# Mutating a nanobody against a KTSC domain-containing protein

Target, a KTSC domain-containing protein: MKRYRNLDGNSGVTAYECGDGFIRIRFINGDTYEYTDEATGPEHVANLRQLARAGRGLATYVSRFVHDDYARKF

Starting nanobody (VHH), numbered sequentially along the chain: EVQLVESGGGVVQPGGSLRLSCAASGFTLSSTFNYWYRQAAGIERELIASILTPNIIKYVDSVKGRFTISRDNSENTMYLQMNSLRAEDTGLYYCTAEKLGPYSPSDKGVDYWGQGTLVTVSS

Predicted complex (target, then binder):
Amino acid sequence: MKRYRNLDGNSGVTAYECGDGFIRIRFINGDTYEYTDEATGPEHVANLRQLARAGRGLATYVSRFVHDDYARKF
Amino acid sequence: EVQLVESGGGVVQPGGSLRLSCAASGFTLSSTFNYWYRQAAGIERELIASILTPNIIKYVDSVKGRFTISRDNSENTMYLQMNSLRAEDTGLYYCTAEKLGPYSPSDKGVDYWGQGTLVTVSS
Repeated sequence: MKRYRNLDGNSGVTAYECGDGFIRIRFINGDTYEYTDEATGPEHVANLRQLARAGRGLATYVSRFVHDDYARKF
Repeated sequence: EVQLVESGGGVVQPGGSLRLSCAASGFTLSSTFNYWYRQAAGIERELIASILTPNIIKYVDSVKGRFTISRDNSENTMYLQMNSLRAEDTGLYYCTAEKLGPYSPSDKGVDYWGQGTLVTVSS
């Protein structure tokens, strides 16, 4: 996984992994969530990848627009 | 001191256009997620447009193709261009800002709200 830059300093996201049609997001409590084109929607997956690479707004986007629409929780 | 001040509301005929402005002070608008909400009489506030980054812009279906949200970072100001206005667009329009923060399981609350600007579409 790649380290999330956390440019605002207050995010609960620690790391992320982008792949073909998915993104996995690890939170500070140790949980990892996988979001996929099929389960979450390709627009959301694309936006999550953009915010993850930008290093800010990722956790807020998940909370506001994605909610519980993950494919898997590890 | 944080403020959001809307302007540009008014009375317009169906099919007309209005441009709403939202001037922010006390914080940098582009460091937040920014939204327009509207509220018709007797109805809950409705999220209608969002600008999260210059490349992530969202609209509710009822305004897609008619409304355009934008942000001018040099003026610390957000805009809503409203075209092809309909009677159902009548309401009080609020600009808002949400601070970027940790994951929250609760309903989303925006941190800052303007006072609202009234838009009336009547024939």

All structures and outcomes here are computed predictions, not laboratory measurements.

## 1. I56V

I56V, in the binder's CDR2, ranks lower than the starting design, which remains the baseline. I56 lies against N47, Q50 and L51 on a target helix. With valine, the binder cannot be placed reliably, so its new contacts are unknown. Valine is one carbon smaller and may cover this patch less fully.

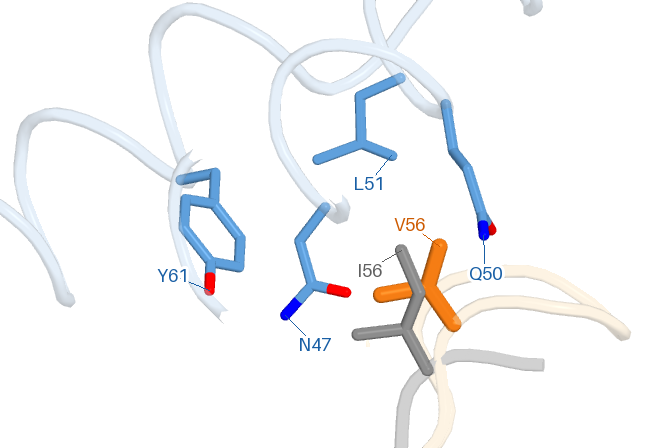
I56V with the old side chain in gray, the new one in orange, and target N47, Q50, L51 and Y61 in blue. Each close-up shows one of several predicted models, with close polar atoms joined by dashes; only those that persist from model to model count as bonds in the text.

## 2. D107E

D107E, in CDR3, is predicted to stabilize the complex and becomes the baseline. The aspartate has no consistent target partner, whereas E107 forms a backbone-mediated hydrogen bond with target S63. Nearby, binder P102 gains contact with target A59 and T60, and binder Y103 with target N10. The charge is unchanged, so the benefit may come from how the loop settles against the target.

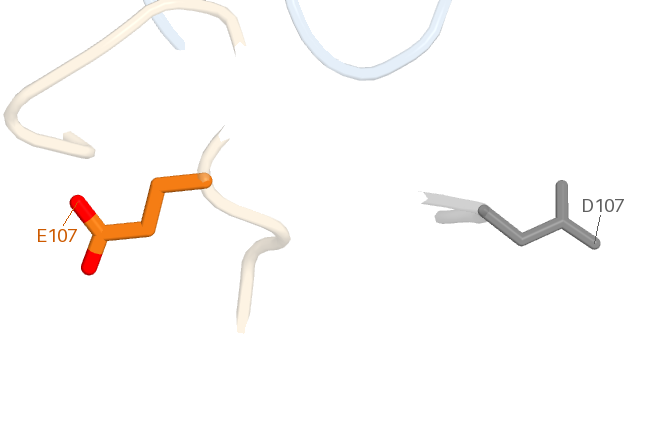
D107E with the old binder laid onto the new pose, and no target residue close enough to be drawn.

## 3. I56Y

I56Y ranks far worse than the baseline and is dropped. Isoleucine sits against target N47, Q50 and L51, while the tyrosine variant has no dependable binding geometry. A long, rigid aromatic side chain is plausibly too bulky for this spot on the helix.

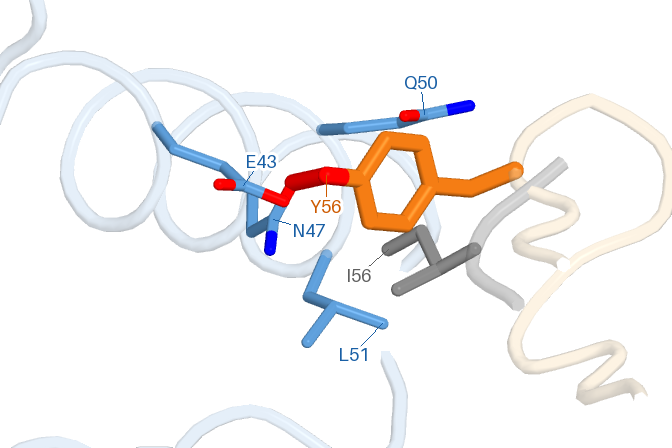
I56Y beside target E43, N47, Q50 and L51.

## 4. I56V

I56V, now on the D107E baseline, is predicted to destabilize the complex and is not kept. Valine still touches target N47 and Q50 but no longer reaches L51. Binder T53 loses its hydrogen bond to target Q50, and binder K58 loses both its hydrogen bond and its packing with target Y61.

Gains elsewhere, including a hydrogen bond from binder Y35 to target R64, do not compensate. Isoleucine's extra carbon appears to supply a hydrophobic contact with L51 that helps seat CDR2.

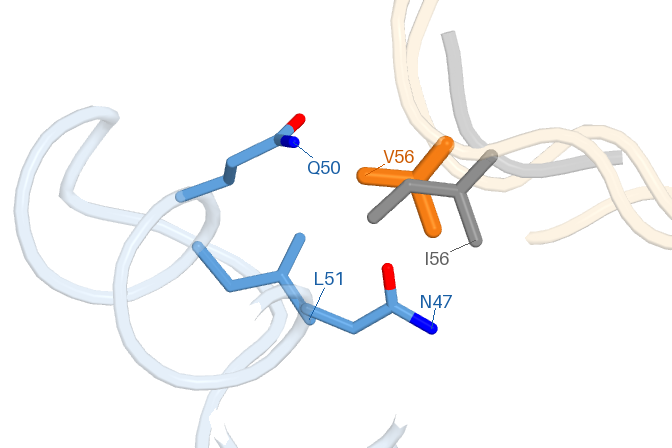
I56V beside target N47, Q50 and L51.

## 5. L52F

With L52F in CDR2, the design ranks lower, so leucine stays. Both side chains meet the target's aromatic pair, Y61 and F65. However, binder T53 loses its hydrogen bond to target Q50, and binder K58 loses its hold on Y61, although CDR3 gains some packing. The larger ring may push its CDR2 neighbors away from their partners.

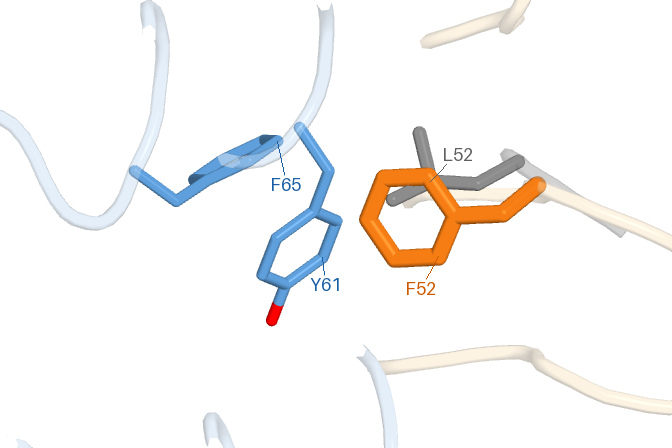
L52F with target Y61 and F65.

## 6. F33R

F33R, in CDR1, is predicted to destabilize the complex greatly and is discarded. In the baseline, F33 covers a surface formed by target L51, G57, T60 and Y61. The arginine variant yields no trustworthy arrangement of the two proteins. Burying a charge against this uncharged patch is probably costly.

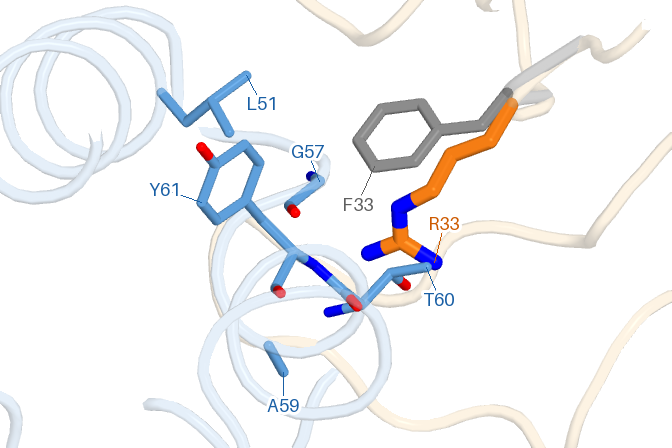
F33R, with the variant laid onto the earlier design's pose, near target L51, G57, A59, T60 and Y61.

## 7. F33Q

F33Q ranks far lower, and the baseline keeps phenylalanine. The binder's placement is uncertain, leaving it unclear whether glutamine retains any of the ring's contacts with target L51, G57, T60 and Y61. Since glutamine is neutral, charge alone cannot explain both results at this position. Loss of the broad hydrophobic ring is the likelier shared cause.

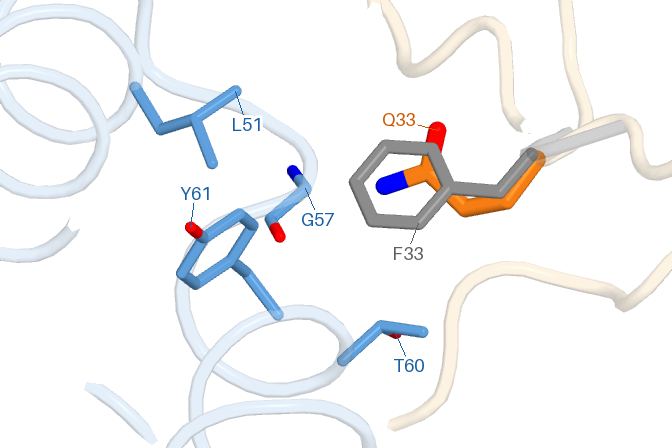
F33Q among target L51, G57, T60 and Y61.

## 8. L100T

The CDR3 mutation L100T ranks far worse and is set aside. L100 rests on target G57 and T60 and has a backbone-mediated hydrogen bond with target N10. No reliable complex emerges for threonine. It is shorter, more polar and branched close to the backbone, so it may be unable to fill the space leucine occupies.

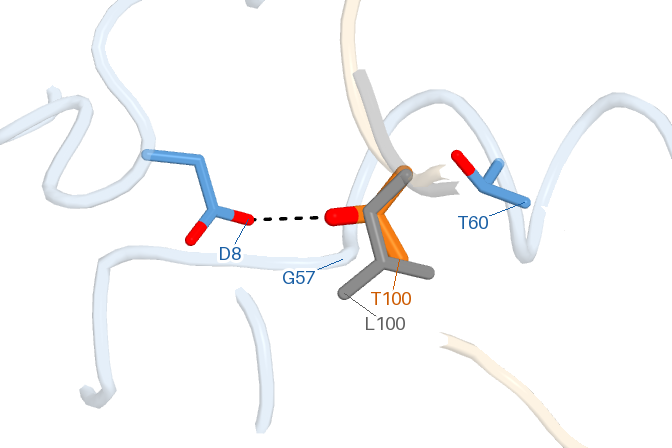
L100T near target D8, G57 and T60.

## 9. D111E

D111E, in CDR3, ranks higher, making D107E+D111E the baseline. Both aspartate and glutamate form a salt bridge with target R64, and with glutamate present, binder Y35 also hydrogen-bonds to that arginine. The extra methylene may let the charges pair in a more relaxed geometry.

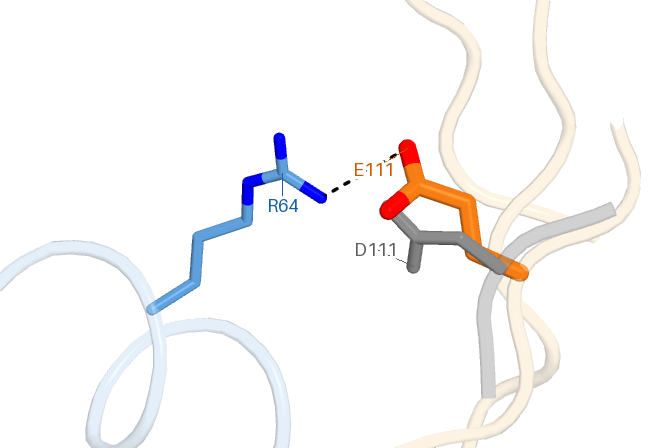
D111E with target R64.

## 10. I56Q

I56Q is predicted to destabilize the complex strongly and is not carried forward. Where isoleucine contacts target N47, Q50 and L51, glutamine leaves the binding mode unresolved. An amide might seem a good partner for N47 and Q50, but the valine, tyrosine and glutamine results together suggest that this site prefers a nonpolar side chain of isoleucine's size.

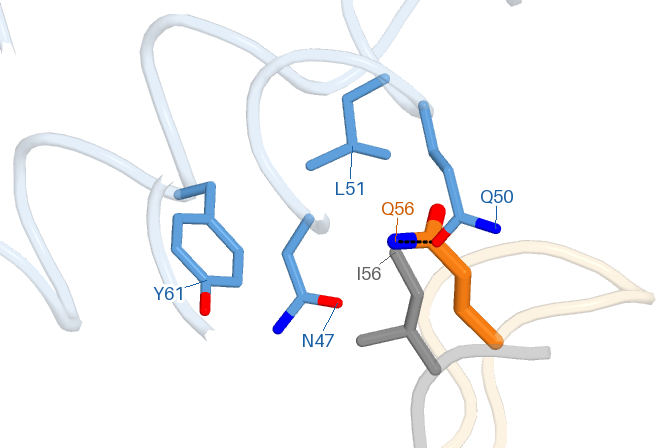
I56Q beside target N47, Q50, L51 and Y61.

## 11. G101N

G101N, in CDR3, ranks worse, leaving the baseline unchanged. G101 forms a main-chain hydrogen bond with the backbone of target S11 and also bonds to target T60. Asparagine trades these for a hydrogen bond to target N10, and the bond between binder Y35 and target R64 disappears. The new interaction seems not to repay those it displaces.

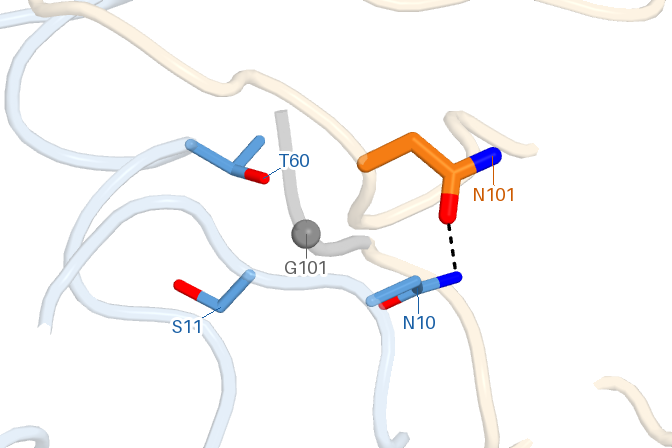
G101N near target N10, S11 and T60.

## 12. L100P

With L100P the design ranks far lower, and leucine is retained. Proline preserves the backbone-mediated bond with target N10, but touches target D8 instead of G57 and T60. Binder K58 also loses its hydrogen bond to target Y61, while binder P105 gains contact with target V62. Taken with L100T, this points to leucine's fit over G57 and T60 as the important feature, although proline's rigidity may add to the cost.

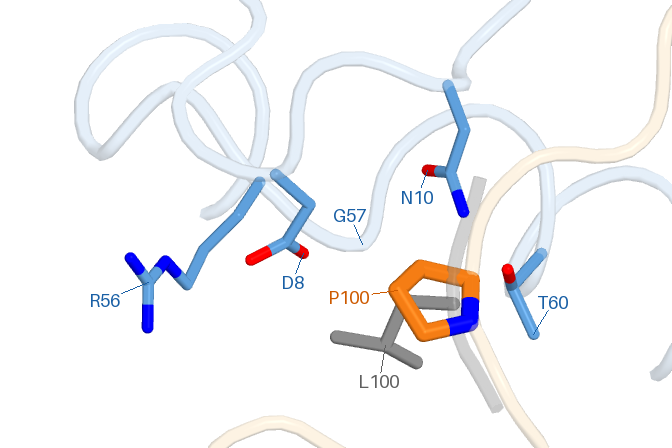
L100P among target D8, N10, R56, G57 and T60.

## 13. P102A

P102A, in CDR3, is predicted to stabilize the complex greatly, and the baseline becomes P102A+D107E+D111E. Alanine keeps the backbone-to-backbone hydrogen bond with target G12 and the contact with target A59, but gives up target T60. Binder Y103 shifts from target N10 and S11 to I28, and binder Y35 loses its hydrogen bond to target R64.

Removing the proline ring may free the loop to bring Y103 against a more hydrophobic partner. The contacts alone do not clearly account for so large a gain.

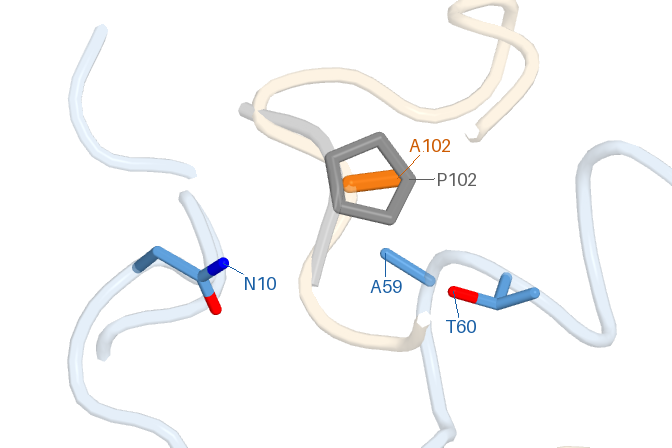
P102A near target N10, A59 and T60.

## 14. Y35Q

Y35Q, in CDR1, ranks far worse and is dropped. Tyrosine lies against target R64 and F65, which glutamine only grazes. Binder K58 loses its hydrogen bond to target Y61, and binder Y103 moves from target I28 back to N10 and S11. An aromatic ring offers a broad surface to both arginine and phenylalanine, and a flexible amide probably cannot replace it.

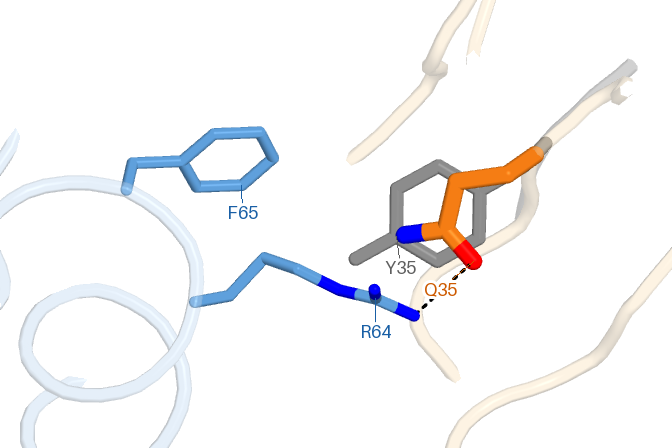
Y35Q with target R64 and F65.

## 15. G101N

G101N, now next to A102, is predicted to destabilize the complex, so glycine stays. The backbone hydrogen bond to target T60 is lost, and asparagine makes only glancing contact with target N10 and T60. Binder L100 also loses its bond to N10. On both baselines, asparagine seems to disturb the loop's hydrogen bonding without offering enough in return.

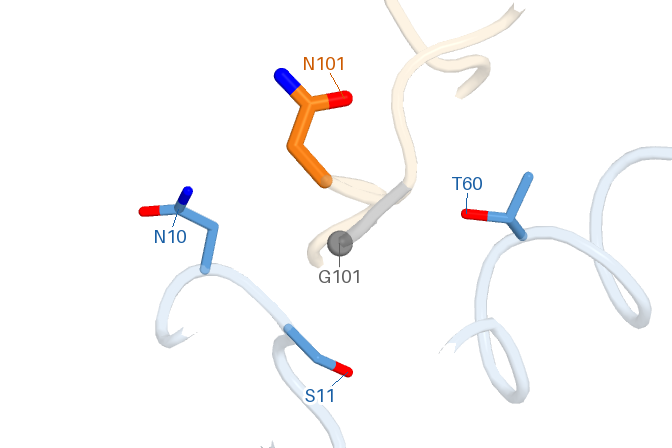
G101N beside target N10, S11 and T60.

## 16. G101H

G101H ranks about level with the baseline and is not adopted. Histidine leans on target N10, while glycine's bond to target T60 and binder L100's bond to N10 are lost. Binder A102 gains a backbone-to-backbone hydrogen bond with N10, and binder Y103 exchanges target I28 for N10 and S11. These changes may roughly cancel. The result also suggests that asparagine's problem is not simply a lack of room.

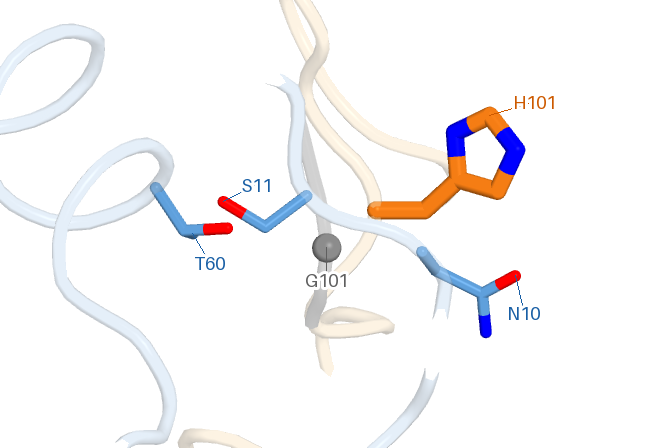
G101H near target N10, S11 and T60.

## 17. E107T

E107T leaves the predicted stability essentially unchanged, and the baseline keeps glutamate. Threonine maintains the backbone-mediated hydrogen bond with target S63. Binder L100 gains contact with target R56, and binder A102 a backbone hydrogen bond with target S11, without a net benefit. Neither negative charge nor length appears necessary at position 107, which fits the idea that D107E acts through loop placement.

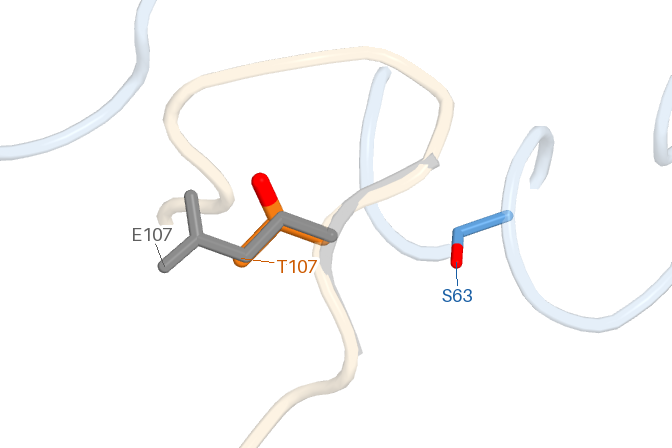
E107T with target S63.

## Final design

The best design carries P102A+D107E+D111E, all in CDR3. It ranks far higher than the start, and its interface is predicted with confidence.

Final sequence: EVQLVESGGGVVQPGGSLRLSCAASGFTLSSTFNYWYRQAAGIERELIASILTPNIIKYVDSVKGRFTISRDNSENTMYLQMNSLRAEDTGLYYCTAEKLGAYSPSEKGVEYWGQGTLVTVSS

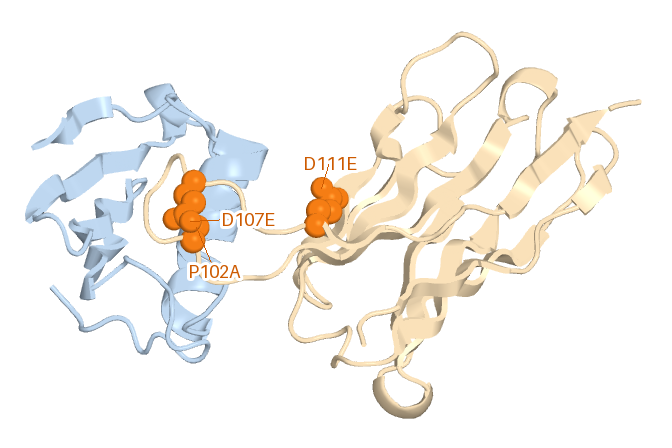
The whole final complex, with the target in pale blue, the binder in pale orange, and side chains that differ from the start as orange spheres.

## What this target wants from a binder

The predictions favor closely fitted hydrophobic side chains against the target's helices. On the binder, these are aromatic F33 over target L51, G57, T60 and Y61, aromatic Y35 against target R64 and F65, and aliphatic L52, I56 and L100. Every polar replacement tried among these ranks far lower. Size matters too: valine or tyrosine at 56, phenylalanine at 52 and proline at 100 are all disfavored.

Around this core, the modelled interface pairs binder E98 and E111 with target R64, which also hydrogen-bonds to framework Y37, and binder K58 with target E43. Of these binder positions, only 111 is varied, and glutamate ranks above aspartate.

In CDR3, the predictions favor alanine over proline at 102 and a loop that keeps backbone-mediated bonds with target N10, G12, T60 and S63. Glutamate and threonine serve about equally at 107, as do glycine and histidine at 101, where asparagine is best avoided.